Target, a head-tail joining protein from Rhodanobacteraceae (possibly one domain of it): MTTAAPEFNALDDELFGEFAEQCSIVRGTDAPVITRCLVDDGAQTLGQHGRIIGNKRVLTFIKSEWSPARADQITVRGAMRKVDEILIDDGYTVQAVMHG

Starting design, a 63-residue minibinder: SKRDEIAKKIARFFLENYPDLPREVYIDLIAFALKRNGMSVKNEKEIRDYISETIDEVKKELQ

Predicted structure:
Amino acid sequence: MTTAAPEFNALDDELFGEFAEQCSIVRGTDAPVITRCLVDDGAQTLGQHGRIIGNKRVLTFIKSEWSPARADQITVRGAMRKVDEILIDDGYTVQAVMHG
Amino acid sequence: SKRDEIAKKIARFFLENYPDLPREVYIDLIAFALKRNGMSVKNEKEIRDYISETIDEVKKELQ
């Protein structure tokens, strides 16, 4: 899939600069990684096929900074959760739905 | 909420940097940007209505 136009990437960078939060990520036995992500604790989240997945946390990353995968252990806002599924990956940003 | 803050930032970005677009074009651009940035809470109709309201709120703030 083609990445979005540069204007959207620039907007993403601006949003991350203003709103992104530090997180700590553990993948298997690898050394922990410190990076940043956008956090959405919305009331209702749709899954990959449009099904309602409840009030799960959705994290968004700049893909070149971190590309989340199922079972990554991500701590943000003082709580560790595991990645449940990848919701959207458009080549520049990637979204993960967290176990709740 | 933080989600509302993000939506307003996205709307402001397009309204300020790309003036004079049709309203439906703004809605499409903002919807795309919201989906890229973790806004996944509403069905298609509801998200467009939300964006429409957000545009109006931001336009008032810009006056």

The target site includes a helical stretch from Glu7 to Phe19, strand residues such as Leu38, Asp40 and Gln95, and loop residues such as Asp90. All structures and binding effects here are model predictions, and experiments might show otherwise.

## Trial 1: E5L and R36F

Together, E5L in helix 1 and R36F in helix 2 are predicted to destabilize the complex. Both replace charged side chains with hydrophobic ones. Neither the start nor the variant can be placed reliably on the target, so contacts offer no explanation. The start is kept.

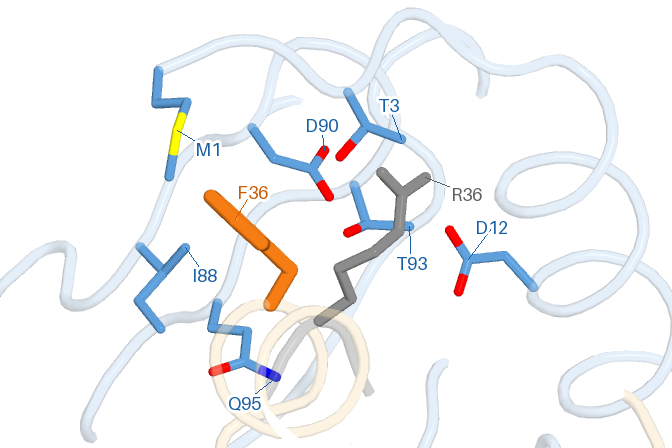
R36F near target Asp12, Asp90 and Gln95, with the old side chain gray, the new one orange and target residues blue. Here and below, any dashes link polar atoms that lie close in one sampled model; the text counts only contacts that most of the models share.

## Trial 2: F32E

The F32E variant is predicted to bind more avidly than the start. The binder now takes a well-defined position, with Glu32 of helix 2 lying against target Phe8. Glutamate can pack through its methylene groups while leaving its charge in solvent, but without an earlier pose to compare, the reason for the gain is uncertain. F32E is carried forward.

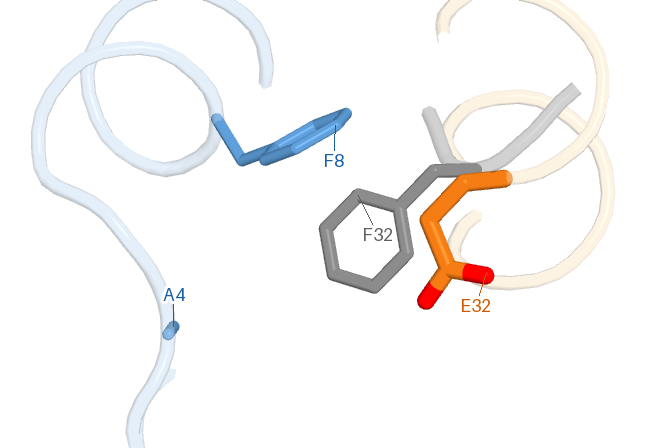
F32E beside target Ala4 and Phe8.

## Trial 3: I6L and R36F

With I6L and R36F, predicted recognition is far poorer than in the best design so far. Before the changes, Ile6 in helix 1 rests on target Phe19. Binder Arg36 packs against target Phe8, forms salt bridges with Asp12 and Asp90, and makes a backbone hydrogen bond to Gln95. The variant has no reliable pose, and this trial alone cannot apportion the loss. Both changes are dropped.

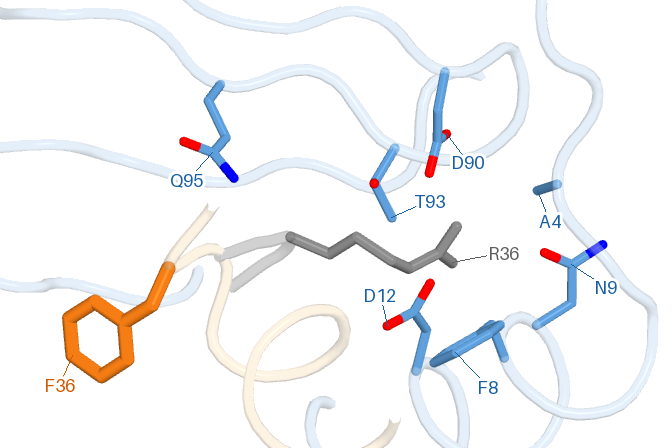
R36F, with the variant superimposed on the earlier design's pose, near target Phe8, Asp12 and Asp90.

## Trial 4: R36F

With R36F alone, predicted binding deteriorates sharply. The defined pose again disappears, so this change suffices for a loss like that in trial 3, and the effect of I6L remains unknown. Phenylalanine cannot pair with target Asp12 and Asp90, and probably leaves their carboxylates facing a nonpolar ring. The binder keeps Arg36.

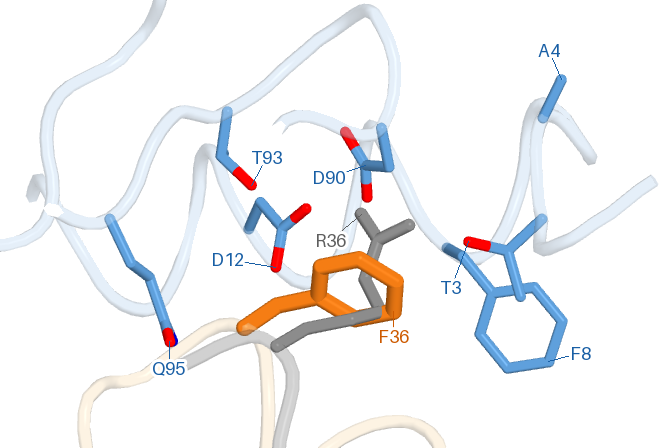
R36F among target Phe8, Asp12, Asp90 and Gln95.

## Trial 5: N37F and S40W

N37F with S40W is predicted to roughly preserve affinity. Asn37 in helix 2 hydrogen-bonds to target Asp12 and touches Leu38. Phenylalanine gives up that bond, but packs against target Asp12, Leu15, Leu38 and Thr60 and gains a backbone hydrogen bond to Gln95. In the following loop, Ser40 only grazes target Asp40 and Ala43, and tryptophan only grazes Leu46. Added packing may offset the lost polar bond. Neither change is kept.

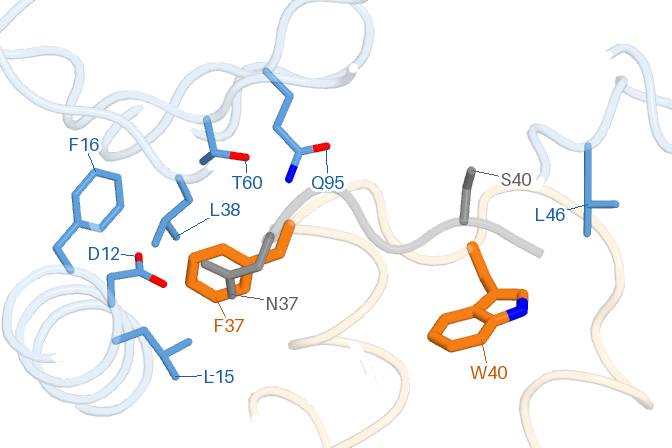
N37F and S40W with target Asp12, Leu15, Leu38, Leu46 and Thr60.

## Trial 6: E5W and K42M

For E5W with K42M, predicted affinity worsens. Binder Glu5 packs against target Phe19, whereas tryptophan finds no lasting contact. Loop position 42 has no steady partner as either lysine or methionine. Binder Val41 gains contact with target Gln44, but Lys9 loses its packing on target Glu14. A poorer fit of helix 1 is plausible, although the two changes are not separated. Both are dropped.

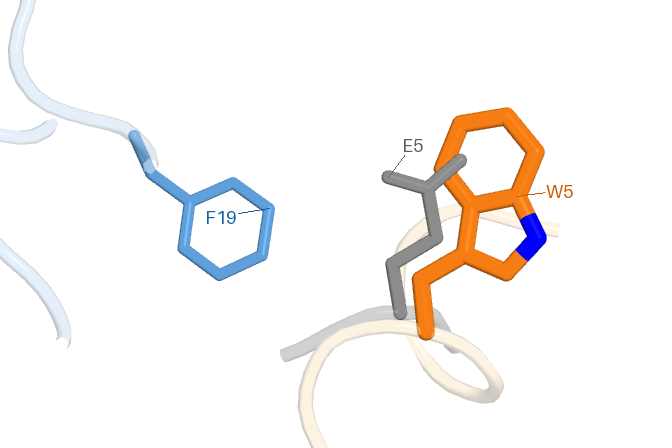
E5W beside target Phe19.

## Trial 7: N37M and E46V

N37M and E46V leave the modelled stability of the complex about the same. Methionine, like phenylalanine before it, trades the side-chain bond to target Asp12 for packing on Leu15 and a backbone bond to Gln95, while still touching Leu38. Position 46 in helix 3 has no steady target contact before or after. Position 37 thus seems to accept polar or hydrophobic residues. Neither change is kept.

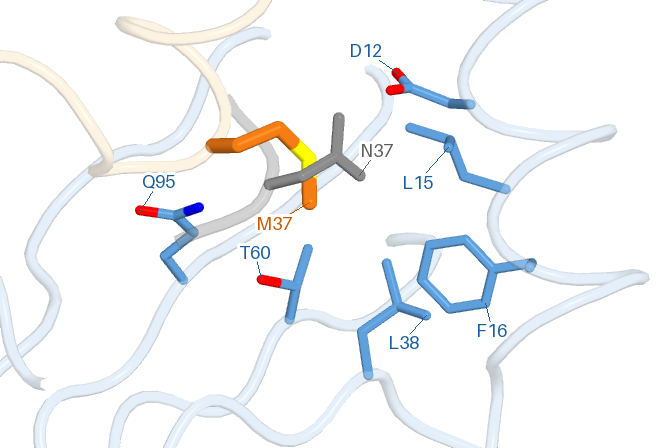
N37M near target Asp12, Leu15, Leu38 and Gln95.

## Trial 8: R36K

The R36K variant is expected to bind about as well as the best design so far. Lysine retains the salt bridges to target Asp12 and Asp90 and the backbone bond to Gln95, losing only the packing on Phe8. This suggests that a positive charge on a long side chain matters more here than arginine's particular shape. Arg36 stays.

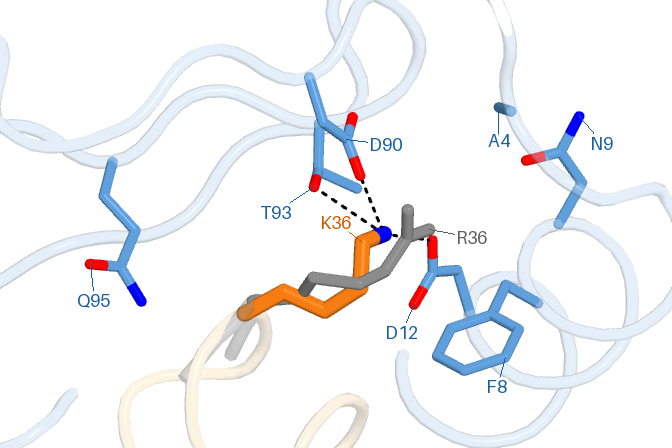
R36K with target Phe8, Asp12, Asp90 and Gln95.

## Trial 9: M39I

In the M39I variant, predicted recognition is improved. Met39, in the loop after helix 2, makes a backbone hydrogen bond to target Asp40, which isoleucine only brushes. The gains lie nearby: binder Arg36 hydrogen-bonds to target Asn9, and binder Asn37 and Ser40 make backbone bonds to target Thr60 and Asp40, respectively. Binder Arg3 loses its salt bridge to Asp40. The branched side chain may settle the loop in a better position. M39I is carried forward.

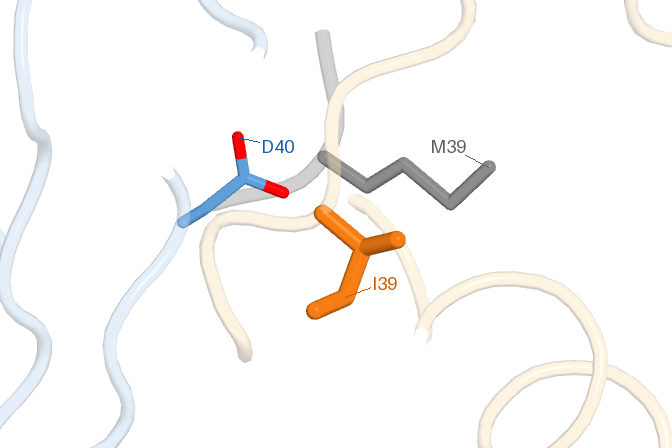
M39I beside target Asp40.

## Trial 10: F13Y and S40G

With F13Y and S40G, predicted binding is essentially unchanged. Tyr13 in helix 1 keeps phenylalanine's packing on target Leu11 and Glu14 and adds a hydrogen bond to the backbone of Glu7. Glycine at binder position 40 keeps the backbone bond to target Asp40 but loses serine's side-chain bonds to Asp40 and Gly42. Binder Arg3 regains its salt bridge. Gains and losses may cancel, and neither change is kept.

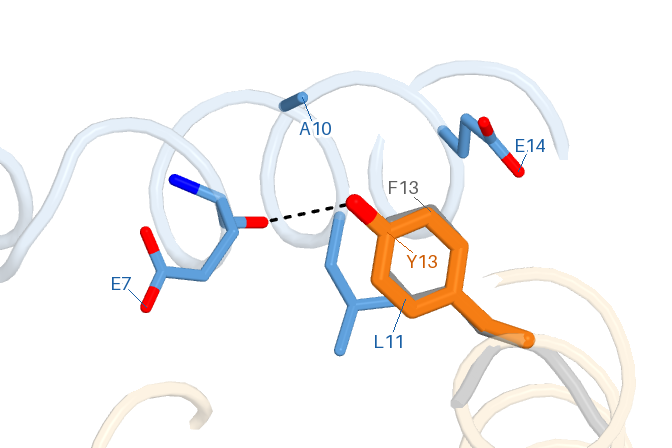
F13Y with target Glu7, Leu11 and Glu14.

## Trial 11: F14I and R36Q

F14I with R36Q is predicted to reduce affinity greatly. Phe14 in helix 1 had packed against target Phe8 and Leu11, and binder Arg36 had bridged Asp12 and Asp90, but the variant has no dependable pose. Glutamine can hydrogen-bond but carries no charge, which fits the earlier results at position 36. F14I may also contribute. Both are dropped.

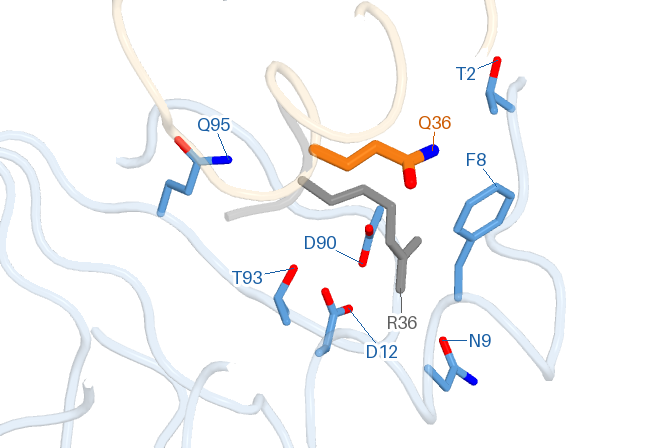
R36Q near target Asn9, Asp12, Asp90 and Gln95.

## Trial 12: F13Y and N17R

For F13Y with N17R, predicted affinity improves. Tyr13 packs on target Leu11 and Glu14 much as phenylalanine does. One turn along helix 1, Asn17 has no steady partner, whereas the longer, positive arginine forms a salt bridge with target Glu14. That bridge is a plausible source of the gain, though N17R is not tested alone. Both changes are carried forward.

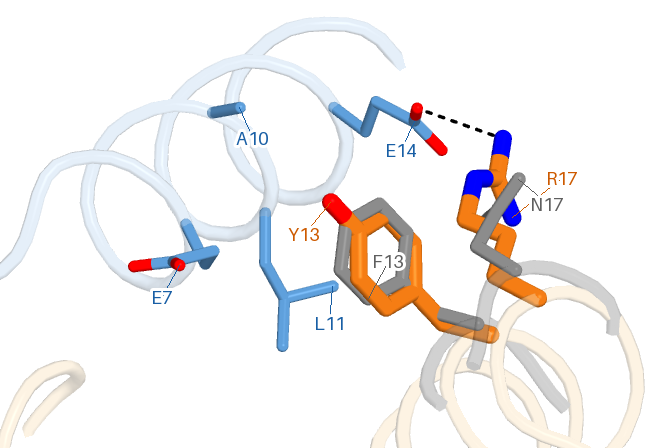
F13Y and N17R with target Glu7, Leu11 and Glu14.

## Trial 13: K2F and R36N

K2F and R36N together strongly destabilize the modelled complex. Lys2, at the start of helix 1, packs on target Phe19, hydrogen-bonds to its backbone and forms a salt bridge with Glu21. Phenylalanine instead lies against target Val39 and Asp40. Asparagine at binder position 36 keeps only the backbone bond to target Gln95, and binder Lys35 loses contact with target Ile88. Two positive anchors go at once, so their shares are unknown. Both changes are dropped.

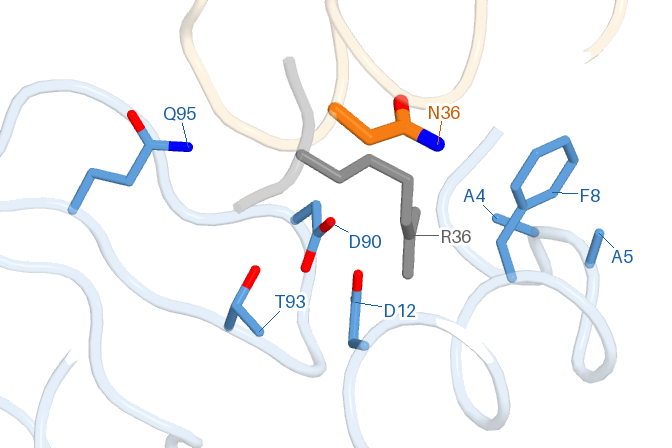
R36N with target Phe8, Asp12, Asp90 and Gln95.

## Trial 14: K2Y

The K2Y variant is expected to bind less avidly than the best design so far. Tyrosine packs on target Phe19 and Val39, but loses the salt bridge to Glu21 and the bond to the Phe19 backbone. Lysine's polar contacts appear to outweigh the added packing, despite its nearness to the like charge of target Arg77. The binder keeps Lys2.

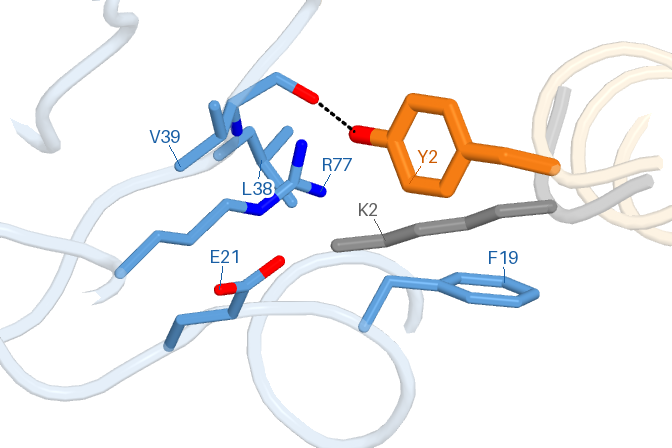
K2Y with target Phe19, Glu21, Val39 and Arg77.

## Trial 15: A33S and K42P

With A33S and K42P, predicted recognition is improved. Ser33 in helix 2 packs against target Phe8, as alanine did. Binder Lys42 only skims target Gln44, and proline has no steady contact. The contacts do not explain the gain, although proline might stiffen the loop. Both changes are carried forward.

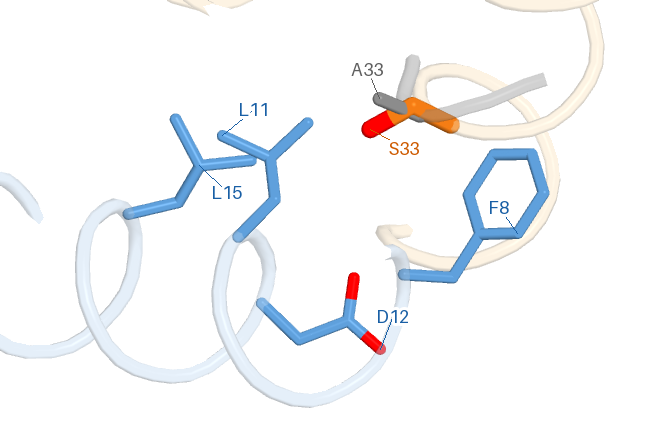
A33S near target Phe8, Leu11, Asp12 and Leu15.

## Trial 16: K2R and F14R

With K2R and F14R, predicted binding stays about level. Arg2 reproduces lysine's contacts with target Phe19 and Glu21 and adds packing on Glu21. Arg14 exchanges phenylalanine's packing on target Phe8 and Leu11 for a salt bridge with Glu7. Binder Ser33 loses contact with target Phe8, and Arg36 loses its backbone bond to Gln95. The new charge pair may compensate for lost packing. Neither change is kept.

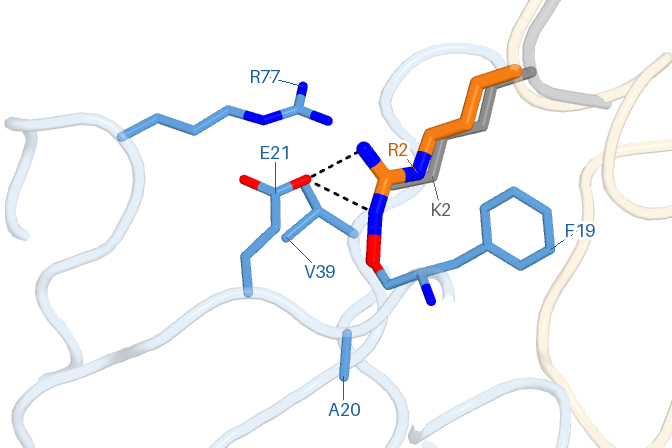
K2R with target Phe19, Glu21 and Arg77.

## Trial 17: Y13E

Y13E is predicted to reduce affinity. In the best design so far, Tyr13 hydrogen-bonds to target Glu7 and packs on Leu11 and Glu14. Glutamate keeps only the Leu11 contact and puts a negative charge beside Glu14. Binder Arg17 loses its salt bridge, and Lys9 no longer packs on target Glu14 and Glu18. Charge repulsion probably disturbs this whole patch, and Tyr13 is retained.

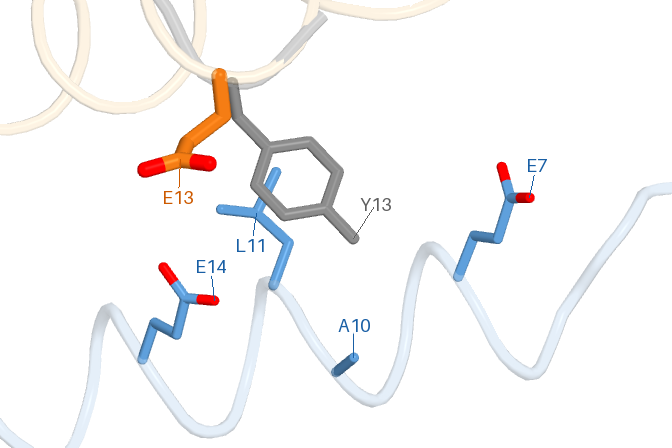
Y13E with target Glu7, Leu11 and Glu14.

## The final design and the target's preferences

The best design overall comes from trial 15 and carries F13Y, N17R, F32E, A33S, M39I and K42P. It has a confidently modelled interface and is predicted to bind far better than the start.

Final sequence: SKRDEIAKKIARYFLERYPDLPREVYIDLIAESLKRNGISVPNEKEIRDYISETIDEVKKELQ

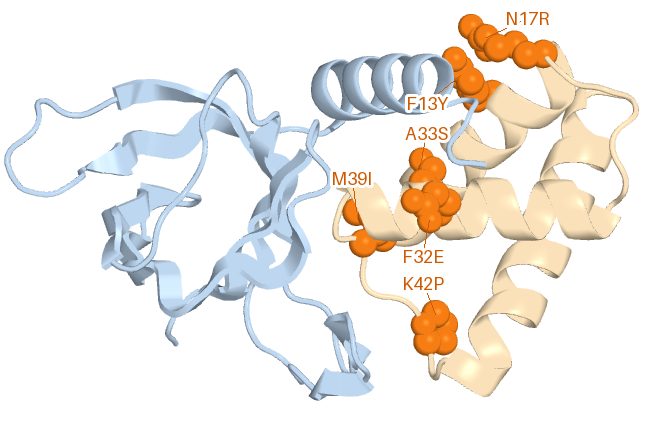
The whole final complex, with the target pale blue, the binder pale orange and side chains that differ from the start as orange spheres.

The predictions favor hydrophobic packing along the target's helix, flanked by positive charges that meet its acidic residues. Binder position 36 is best served by arginine or lysine, reaching target Asp12 and Asp90. Position 2 favors a similar long, positive side chain for target Glu21 and the Phe19 backbone, while binder Lys9 pairs with target Glu14 and Glu18, and Arg17 with Glu14.

Between these charges, binder Glu5, Ile6, Ile10, Tyr13 and Phe14 cover target Phe19, Leu15, Leu11 and Phe8, and binder Leu29, Glu32 and Ser33 also lie against Phe8. The models favor an aromatic residue at binder position 13, glutamate over phenylalanine at 32, and isoleucine over methionine at 39. Positions 14, 37 and 40 appear more tolerant, though only on the evidence of paired changes.

The predictions argue against an uncharged residue at binder position 36, an aromatic one at 2 and a negative charge at 13, and less firmly against tryptophan at 5.